Reshaping a nanobody against a Nocardia ADP ribosyltransferase domain

The target was an ADP ribosyltransferase domain-containing protein from an unclassified Nocardia, possibly just one domain of it: MVMRDNPHVVDADNEDDAFQTTRLADTALTSQDHSLLTSEESGAIRAYAYNYFEQINAALWDGGERSPLVARYIDLIRSGLAKYPLPEPVRVTREAVAADFDIFDEGSADALVEEEIRHRGFMSTCGLAYPPRSIRHRPAVIVDLIVPTGTPALRLGDLATVKEEREVLLIDARSYFISGVDWG

The starting binder was a nanobody of 122 residues: EVQLQASGGGFVQPGGSLRLSCAASGSTLSSSITGWFRQAPGKEREFVSAIKDGKSTTSYYADSVKGRFTISRDNSKNTVYLQMNSLRAEDTATYYCAPMPTDGPASRPRYWGQGTQVTVSS

Predicted structure:
């Protein structure tokens, strides 16, 4: 399944061409300088990547009362990512669960085309064309996303728990436009 | 991290039935999606079934169990069930249930909790 973050960036007549010509984030973001982060910001991002993503993102989706630590981590991650506005559009991927999009057949998948999705939490993505796979994403959906210039996003590198996953962390509270779905 | 506890396994003859239960040991924190998985000795763990609670309930099944297994949820008990019918020897495995989070890094969470053994033998 192919999804887009910002429909204003991509001409519908050139959609496949845009995906082919947009640089993968793992390559495009190698010059990001992690020393711009404070030690507190780096610590919050490491904590997110290790195990706090669940509590942090649950708090962002629910909108309810947050522990002081979760609230502080959210502020620190936002502050840190704000230092890394993307200098160009980049392509990221991730594996998601079909149930999260209410996909159960080809028709329900096709119905998502031209829908806008609000993602309230931070988004962990992969900077490579093929995202890491997990048995916990079954049935799976592969999300292929063009993230526009100016978006706060950081290639985690040494901040990631599993560096081989080539994680790229996107700012919270973004909307995505679904420009196409490939069933199969 | 919250782990879901699978229970209800046992010994059953081929063609028989068994119902597994999945309940949180604490509060359910992260996901409206619950999955069943299984692992036979010497094999990799595999997906069996999943259920999403929401405005409408959606269920998913691996091809190998479709038509024989039924996943359901009892909201009054906050419990997910796996009804297994027409059991075969190849269904013998340890069965696990787990939340299926949609955010975060792909390789996390790492913990599976304890499973429940299902043995199908004559």
């Amino acid at each position: 399944m192919v999804m887009r973050d910002n429909p204003h960036v991509v001409d519908a007549d050139n959609e496949d061409d845009a995906f082919q010509t947009t640089r993968l984030a793992d390559t495009a973001l190698t010059s990001q300088d992690h020393s711009l982060l404070t030690s507190e910001e780096s610590g919050a991002i490491r904590a997110y990547a290790y195990n706090y993503f669940e509590q942090i993102n649950a708090a962002l989706w629910d909108g309810g009362e947050r522990s002081p630590l979760v609230a502080r981590y959210i502020d620190l991650i936002r502050s840190g990512l704000a230092k890394y506005p993307l200098p160009e559009p980049v392509r990221v991927t991730r594996e998601a669960v079909a149930a999260d999009f209410d996909i159960f057949d080809e028709g329900s998948a096709d119905a998502l085309v031209e829908e806008e999705i609000r993602h309230r939490g931070f988004m962990s993505t992969c900077g490579l064309a093929y995202p890491p796979r997990s048995i916990r994403h079954r049935p799976a959906v592969i999300v292929d996303l063009i993230v526009p210039t100016g978006t706060p996003a950081l290639r985690l590198g040494d901040l990631a728990t599993v560096k081989e996953e080539r994680e790229v962390l996107l700012i919270d509270a973004r909307s995505y436009f679904i420009s196409g779905v490939d069933w199969g | 991290e919250v782990q879901l506890q699978a229970s209800g396994g046992g010994f059953v003859q081929p063609g028989g039935s068994l119902r597994l239960s999945c309940a949180a040991s604490g509060s359910t924190l992260s996901s409206s999606i619950t999955g069943w998985f299984r692992q036979a000795p010497g094999k990799e763990r595999e997906f069996v079934s999943a259920i999403k609670d929401g405005k409408s309930t959606t269920s998913y099944y691996a091809d190998s169990v479709k038509g024989r297994f039924t996943i359901s949820r009892d909201n009054s008990k906050n419990t997910v069930y796996l009804q297994m019918n027409s059991l075969r020897a190849e269904d013998t495995a340890t069965y696990y249930c787990a939340p299926m989070p949609t955010d975060g890094p792909a390789s996390r969470p790492r913990y599976w909790g304890q499973g429940t053994q299902v043995t199908v033998s004559s």

The site on the target combined helical residues such as F53, D100, R136 and E165, strand residues such as V97 and S124, and loop residues such as F104 and P139. The nanobody met it with all three CDR loops and part of its framework. Residues are numbered sequentially along each chain, without an antibody numbering scheme.

All structures and outcomes here were computed, and none was measured. Each mutant was made from the best design so far, the incumbent, and compared with it.

For this binder, P109V was predicted to hinder binding. Its CDR3 residue P109 had no steady contact with the target, yet with valine there the complex could not be modelled with confidence. Lost contacts cannot explain this, though a branched residue in place of proline may have disturbed the loop.

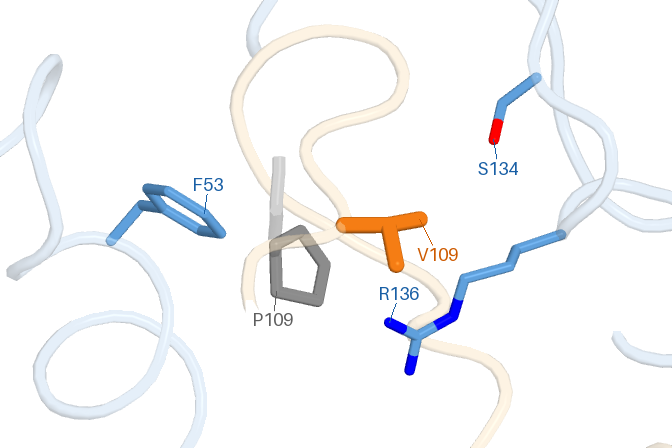
P109V beside target F53, S134 and R136, with the old side chain in gray, the new one in orange and the target's residues in blue. Each close-up shows one of several predicted models, with close polar atoms joined by dashes; the text follows the consensus of the predictions, so the two can differ.

Predicted affinity after P101A, also in CDR3, was about unchanged. The proline had only grazed target V97 and H137, whereas the alanine's backbone made a hydrogen bond to H137. That bond brought no clear advantage, and the starting design stayed the incumbent.

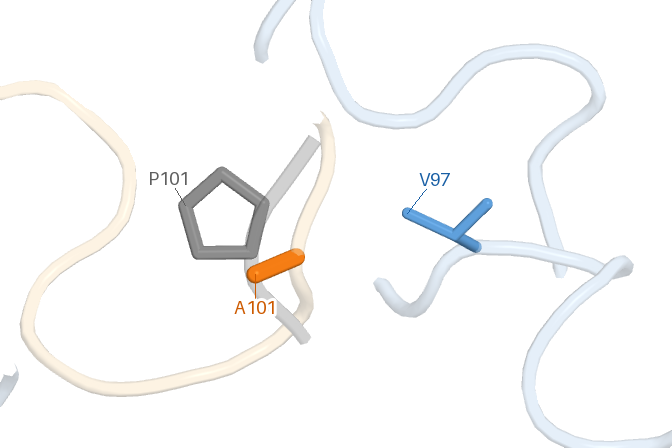
P101A beside target V97.

The interface of T58R/P109Y was computed to be better than the incumbent's. In CDR2, R58 packed on target F104 as the threonine had. Y109 gave a previously idle position contacts with target F53 and R136, a natural pairing since an aromatic ring can lie against both another ring and an arginine. Binder M100 and P101 also gained packing, while A106 and S107 each lost a contact. The tyrosine showed the more visible change, but the replacements came together and neither can take sole credit. Both were carried forward.

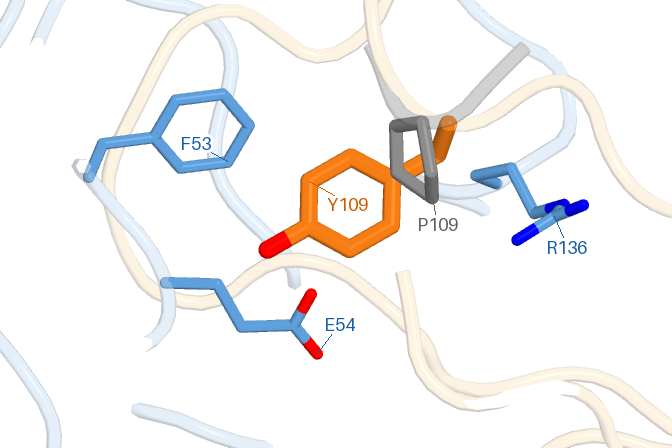
P109Y beside target F53, E54 and R136.

The modelled interaction of the K52N mutant was far weaker than the new incumbent's. From CDR2, K52 had hydrogen bonded to the backbone of target A99 and D100 and formed a salt bridge with target D102. The shorter, neutral asparagine kept only the bond to A99. Binder R58 picked up a salt bridge to D102 without making up the loss, which suggests that lysine's reach mattered as well as its charge.

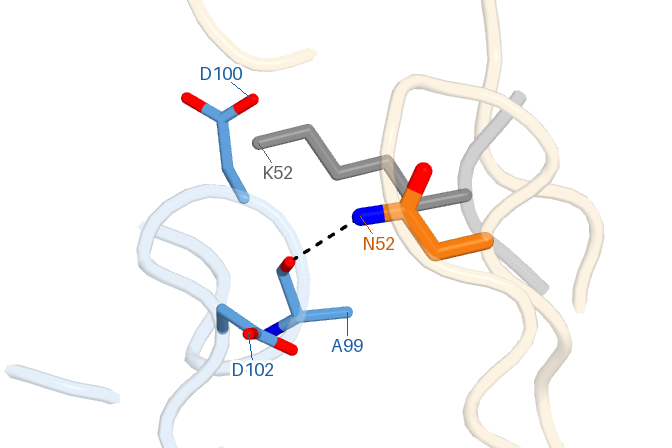
K52N beside target A99, D100 and D102.

Predicted engagement of the target fell sharply with P99F/Y109R. Binder P99, in CDR3, had made a backbone hydrogen bond to target R136, and Y109 had packed on F53 and R136. The mutant had no dependable binding arrangement. Bulk at 99 or a positive charge near R136 could each have been responsible.

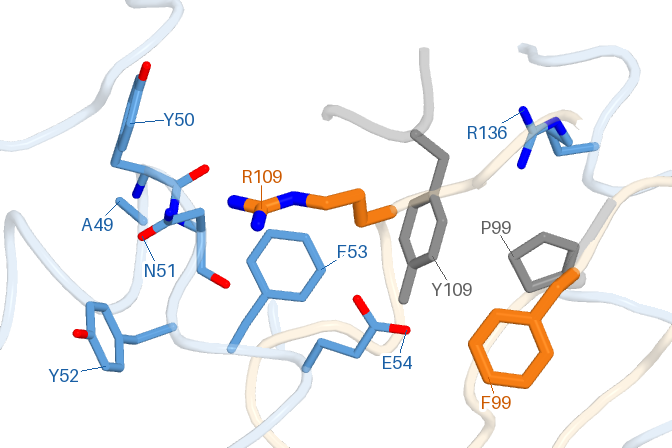
P99F/Y109R laid onto the earlier design's pose, near target residues including F53, E54 and R136.

The CDR3 pair G104L/R108F was also predicted to underperform the incumbent by a wide margin. G104 had lightly brushed target F53 and S124, and R108 had packed on F53 and T161. With both replaced, the model again could not place the binder reliably. Two bulky hydrophobic side chains may have crowded this patch, but their effects could not be separated.

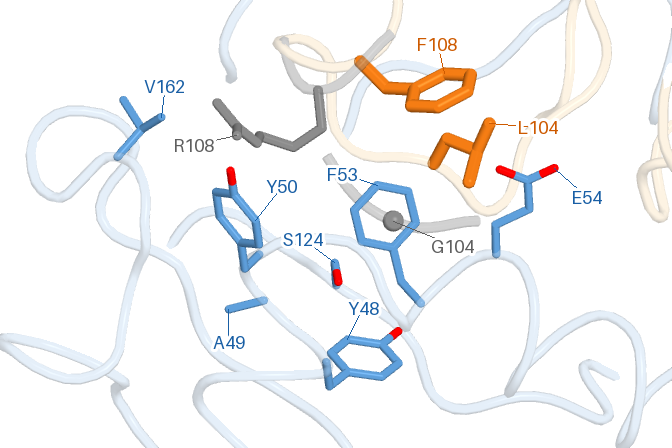
G104L/R108F near target residues including Y48, F53 and S124.

Y109L was expected to hinder binding. The tyrosine had packed on target F53 and R136, while the leucine packed on R136 and H137 and made a backbone hydrogen bond to R136. It no longer reached F53, and new contacts from binder P105 and S107 did not compensate. Together with the valine result, this suggested that the position favored an aromatic ring over a merely hydrophobic side chain.

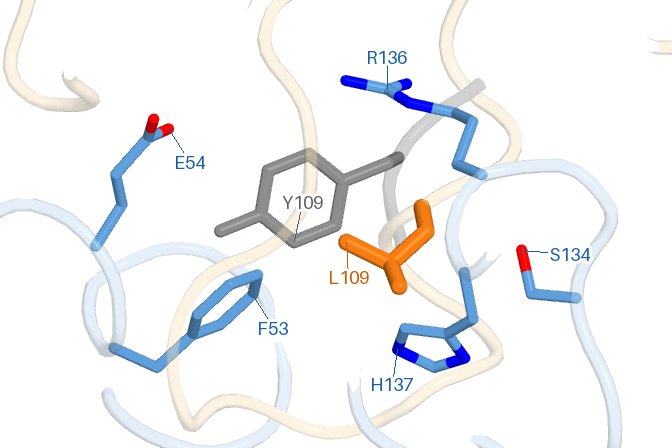
Y109L near target F53, R136 and H137.

Computed affinity after P99R was reduced. The backbone hydrogen bond from position 99 to target R136 disappeared, and the arginine found no lasting partner. The whole binder shifted, costing contacts from its E1, I33 and R45. Its R108 gained a salt bridge with target E54 but also came close to the like charge of R136. Proline probably helped set the course of CDR3, which would also fit the result for the mutant containing P99F.

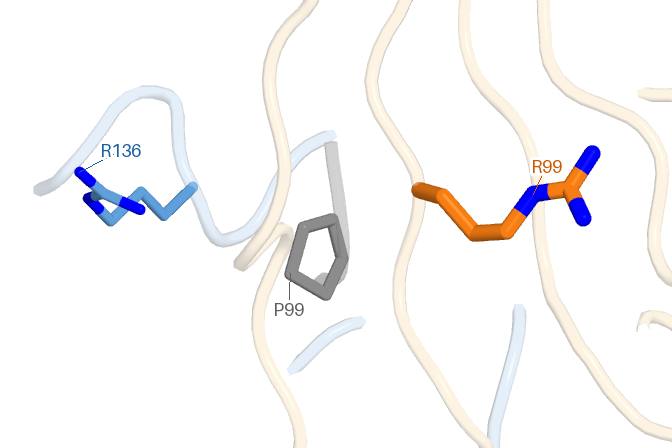
P99R beside target R136.

With R108S, the predicted interface was about as good as the incumbent's. The serine kept the arginine's contact with target F53, gave up T161 and hydrogen bonded to the backbone of A49. Elsewhere, binder V2, T102 and P105 gained contacts while P101 lost its packing. The long, charged side chain seemed dispensable, but without a gain the incumbent stayed.

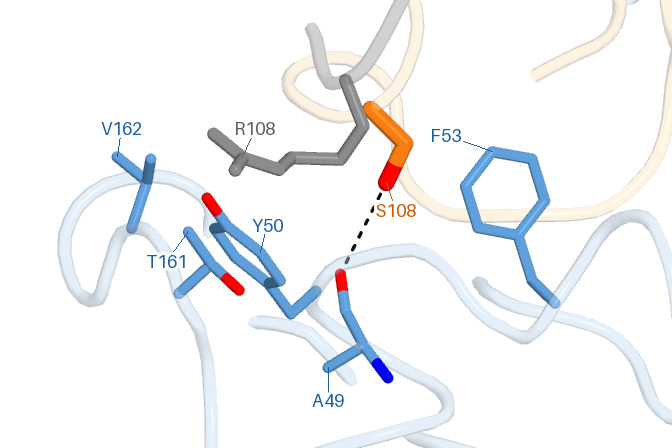
R108S near target A49, F53 and T161.

The G104V mutant kept roughly the incumbent's modelled strength. Where glycine had made only glancing contact, valine packed on target Y48, F53 and S124. Neighboring backbone hydrogen bonds appeared, but binder E1 and A98 lost their contacts with target R136. There was evidently room for a modest side chain here, although filling it brought no net benefit.

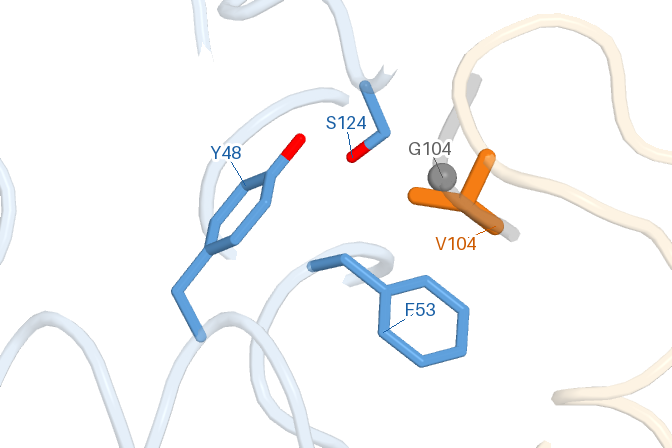
G104V beside target Y48, F53 and S124.

Predicted engagement of the target held steady with R108K. The lysine kept F53, traded T161 for A49 and formed a salt bridge with target E167. Arginine, serine and lysine all touched F53 and fared alike, so a positive charge at 108 seemed to add little. The incumbent kept its arginine.

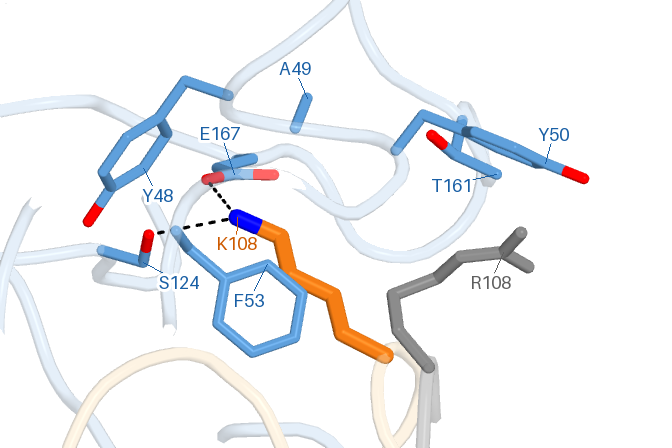
R108K near target A49, F53, T161 and E167.

The CDR1 pair S30G/I33V was computed to underperform the incumbent. Position 30 merely exchanged a faint contact with target E54 for one with A58. I33 had packed on target A99 and D100, and the shorter valine reached only A99. That loss is a plausible cause, though glycine may also have loosened the loop.

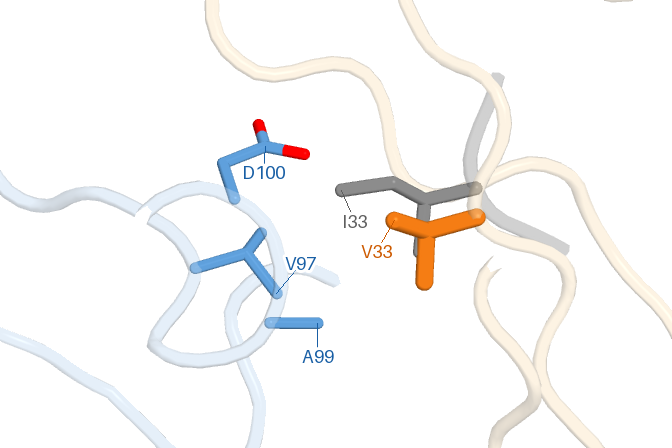
I33V beside target V97, A99 and D100.

P105F, in CDR3, was predicted to help binding. The proline had packed on target F53, whereas the phenylalanine lay against T125, C126, P132, E165 and E167. The broad ring probably covered surface that proline could not reach, including the aliphatic parts of the glutamates. Binder D103 lost its hydrogen bonds to target W61 and H119, apparently an affordable price. This mutant became the incumbent.

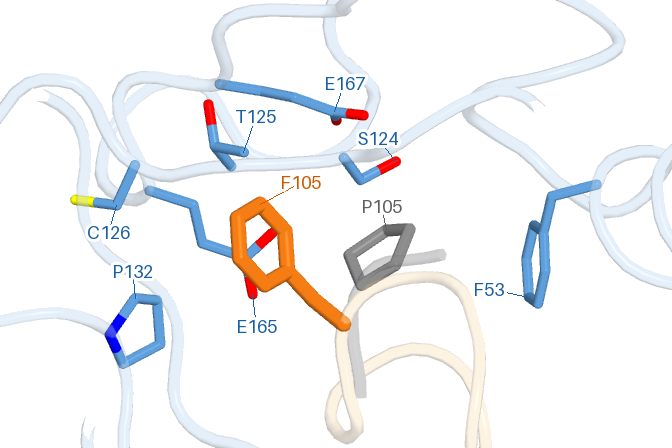
P105F near target F53, T125, C126, P132, E165 and E167.

Expected affinity after I33L was reduced. In this incumbent the isoleucine packed on target V97, A99 and D100, and the leucine retained only V97 and A99. The two side chains are the same size but branch differently, so shape seemed to matter. As in the mutant containing I33V, a poorer prediction coincided with losing D100.

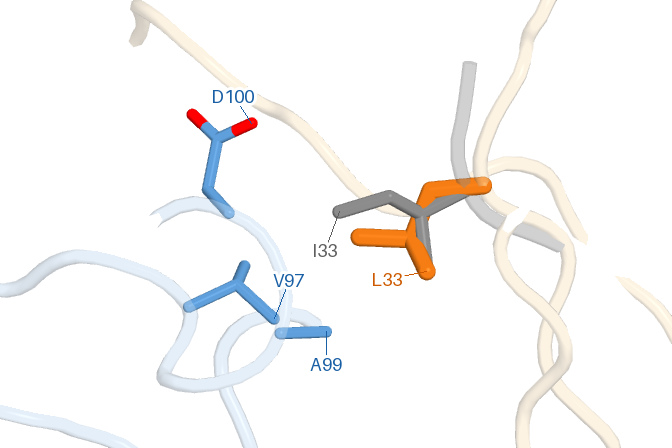
I33L beside target V97, A99 and D100.

The interface of T102R/Y109D was modelled as worse than the incumbent's. In CDR3, R102 still packed on target D100 and added W61, but lost the threonine's backbone hydrogen bond to R94. D109 packed on target R136 and hydrogen bonded to H137, giving up the tyrosine's contacts with F53 and E54. Binder R108 also lost a salt bridge with target E165. The loss of F53 echoed Y109L, although either replacement could have done the damage.

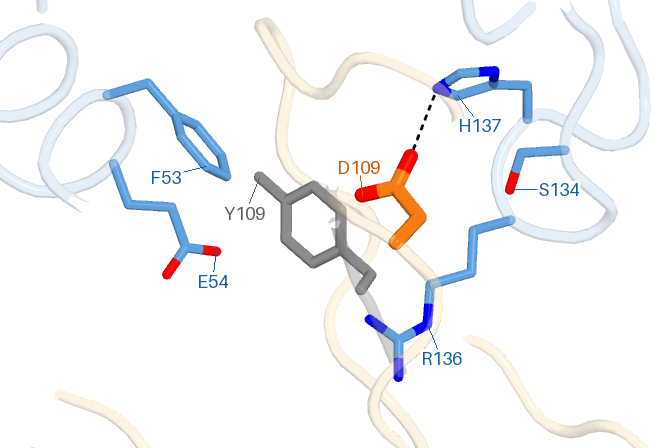
Y109D near target F53, E54, R136 and H137.

Made on the current incumbent, P101A gave a predicted interaction that gained strength. The proline had packed on target R136. Alanine kept that packing, made a backbone hydrogen bond to H137 as it had before, and added a backbone-to-backbone bond with R136. Unlike proline, alanine has an amide hydrogen to donate. Binder M100 and D103 also gained contacts, while A98 and Y109 each lost one. The same replacement had been neutral in the starting design, so the intervening changes may have positioned the loop to use its freed backbone. It was carried forward.

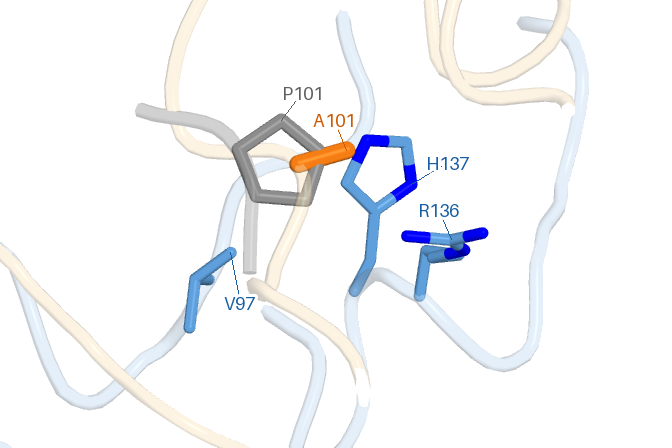
P101A beside target V97, R136 and H137.

The best design overall carried T58R/P101A/P105F/P109Y. It had a confidently modelled interface and was predicted to bind far better than the start: EVQLQASGGGFVQPGGSLRLSCAASGSTLSSSITGWFRQAPGKEREFVSAIKDGKSTRSYYADSVKGRFTISRDNSKNTVYLQMNSLRAEDTATYYCAPMATDGFASRYRYWGQGTQVTVSS

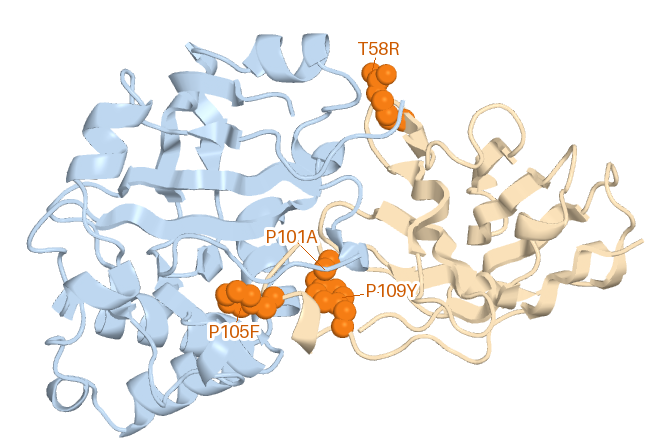
The whole final complex, with the target in pale blue, the binder in pale orange and the side chains that differ from the start as orange spheres.

Taken together, the predictions favored a binder that wrapped target R136. CDR3 hydrogen bonded to it through the backbone at positions 99, 101, 109 and 111, while framework F37 and W112 packed on it and on I135. Proline was preferred at binder position 99, and alanine at 101 once the other replacements were present. Two aromatic side chains were favored, phenylalanine at 105 against the target patch around T125, P132 and E165, and tyrosine at 109 across F53 and R136.

Around target A99 and D100, the predictions favored isoleucine at binder position 33 and a long, positive lysine at 52. Framework F47 and Y60 covered the neighboring target loops but were never varied, and the contribution of R58 was never isolated. There was some latitude at 104, which accepted valine, and at 108, which accepted serine or lysine.

The changes to avoid, on these predictions, were shortening K52 to asparagine, reshaping I33, putting a large residue at 99, using an aliphatic side chain at 109, and adding hydrophobic bulk at 104 and 108 together. Charged residues at 109 appeared only in double mutants, but both of those fared worse too.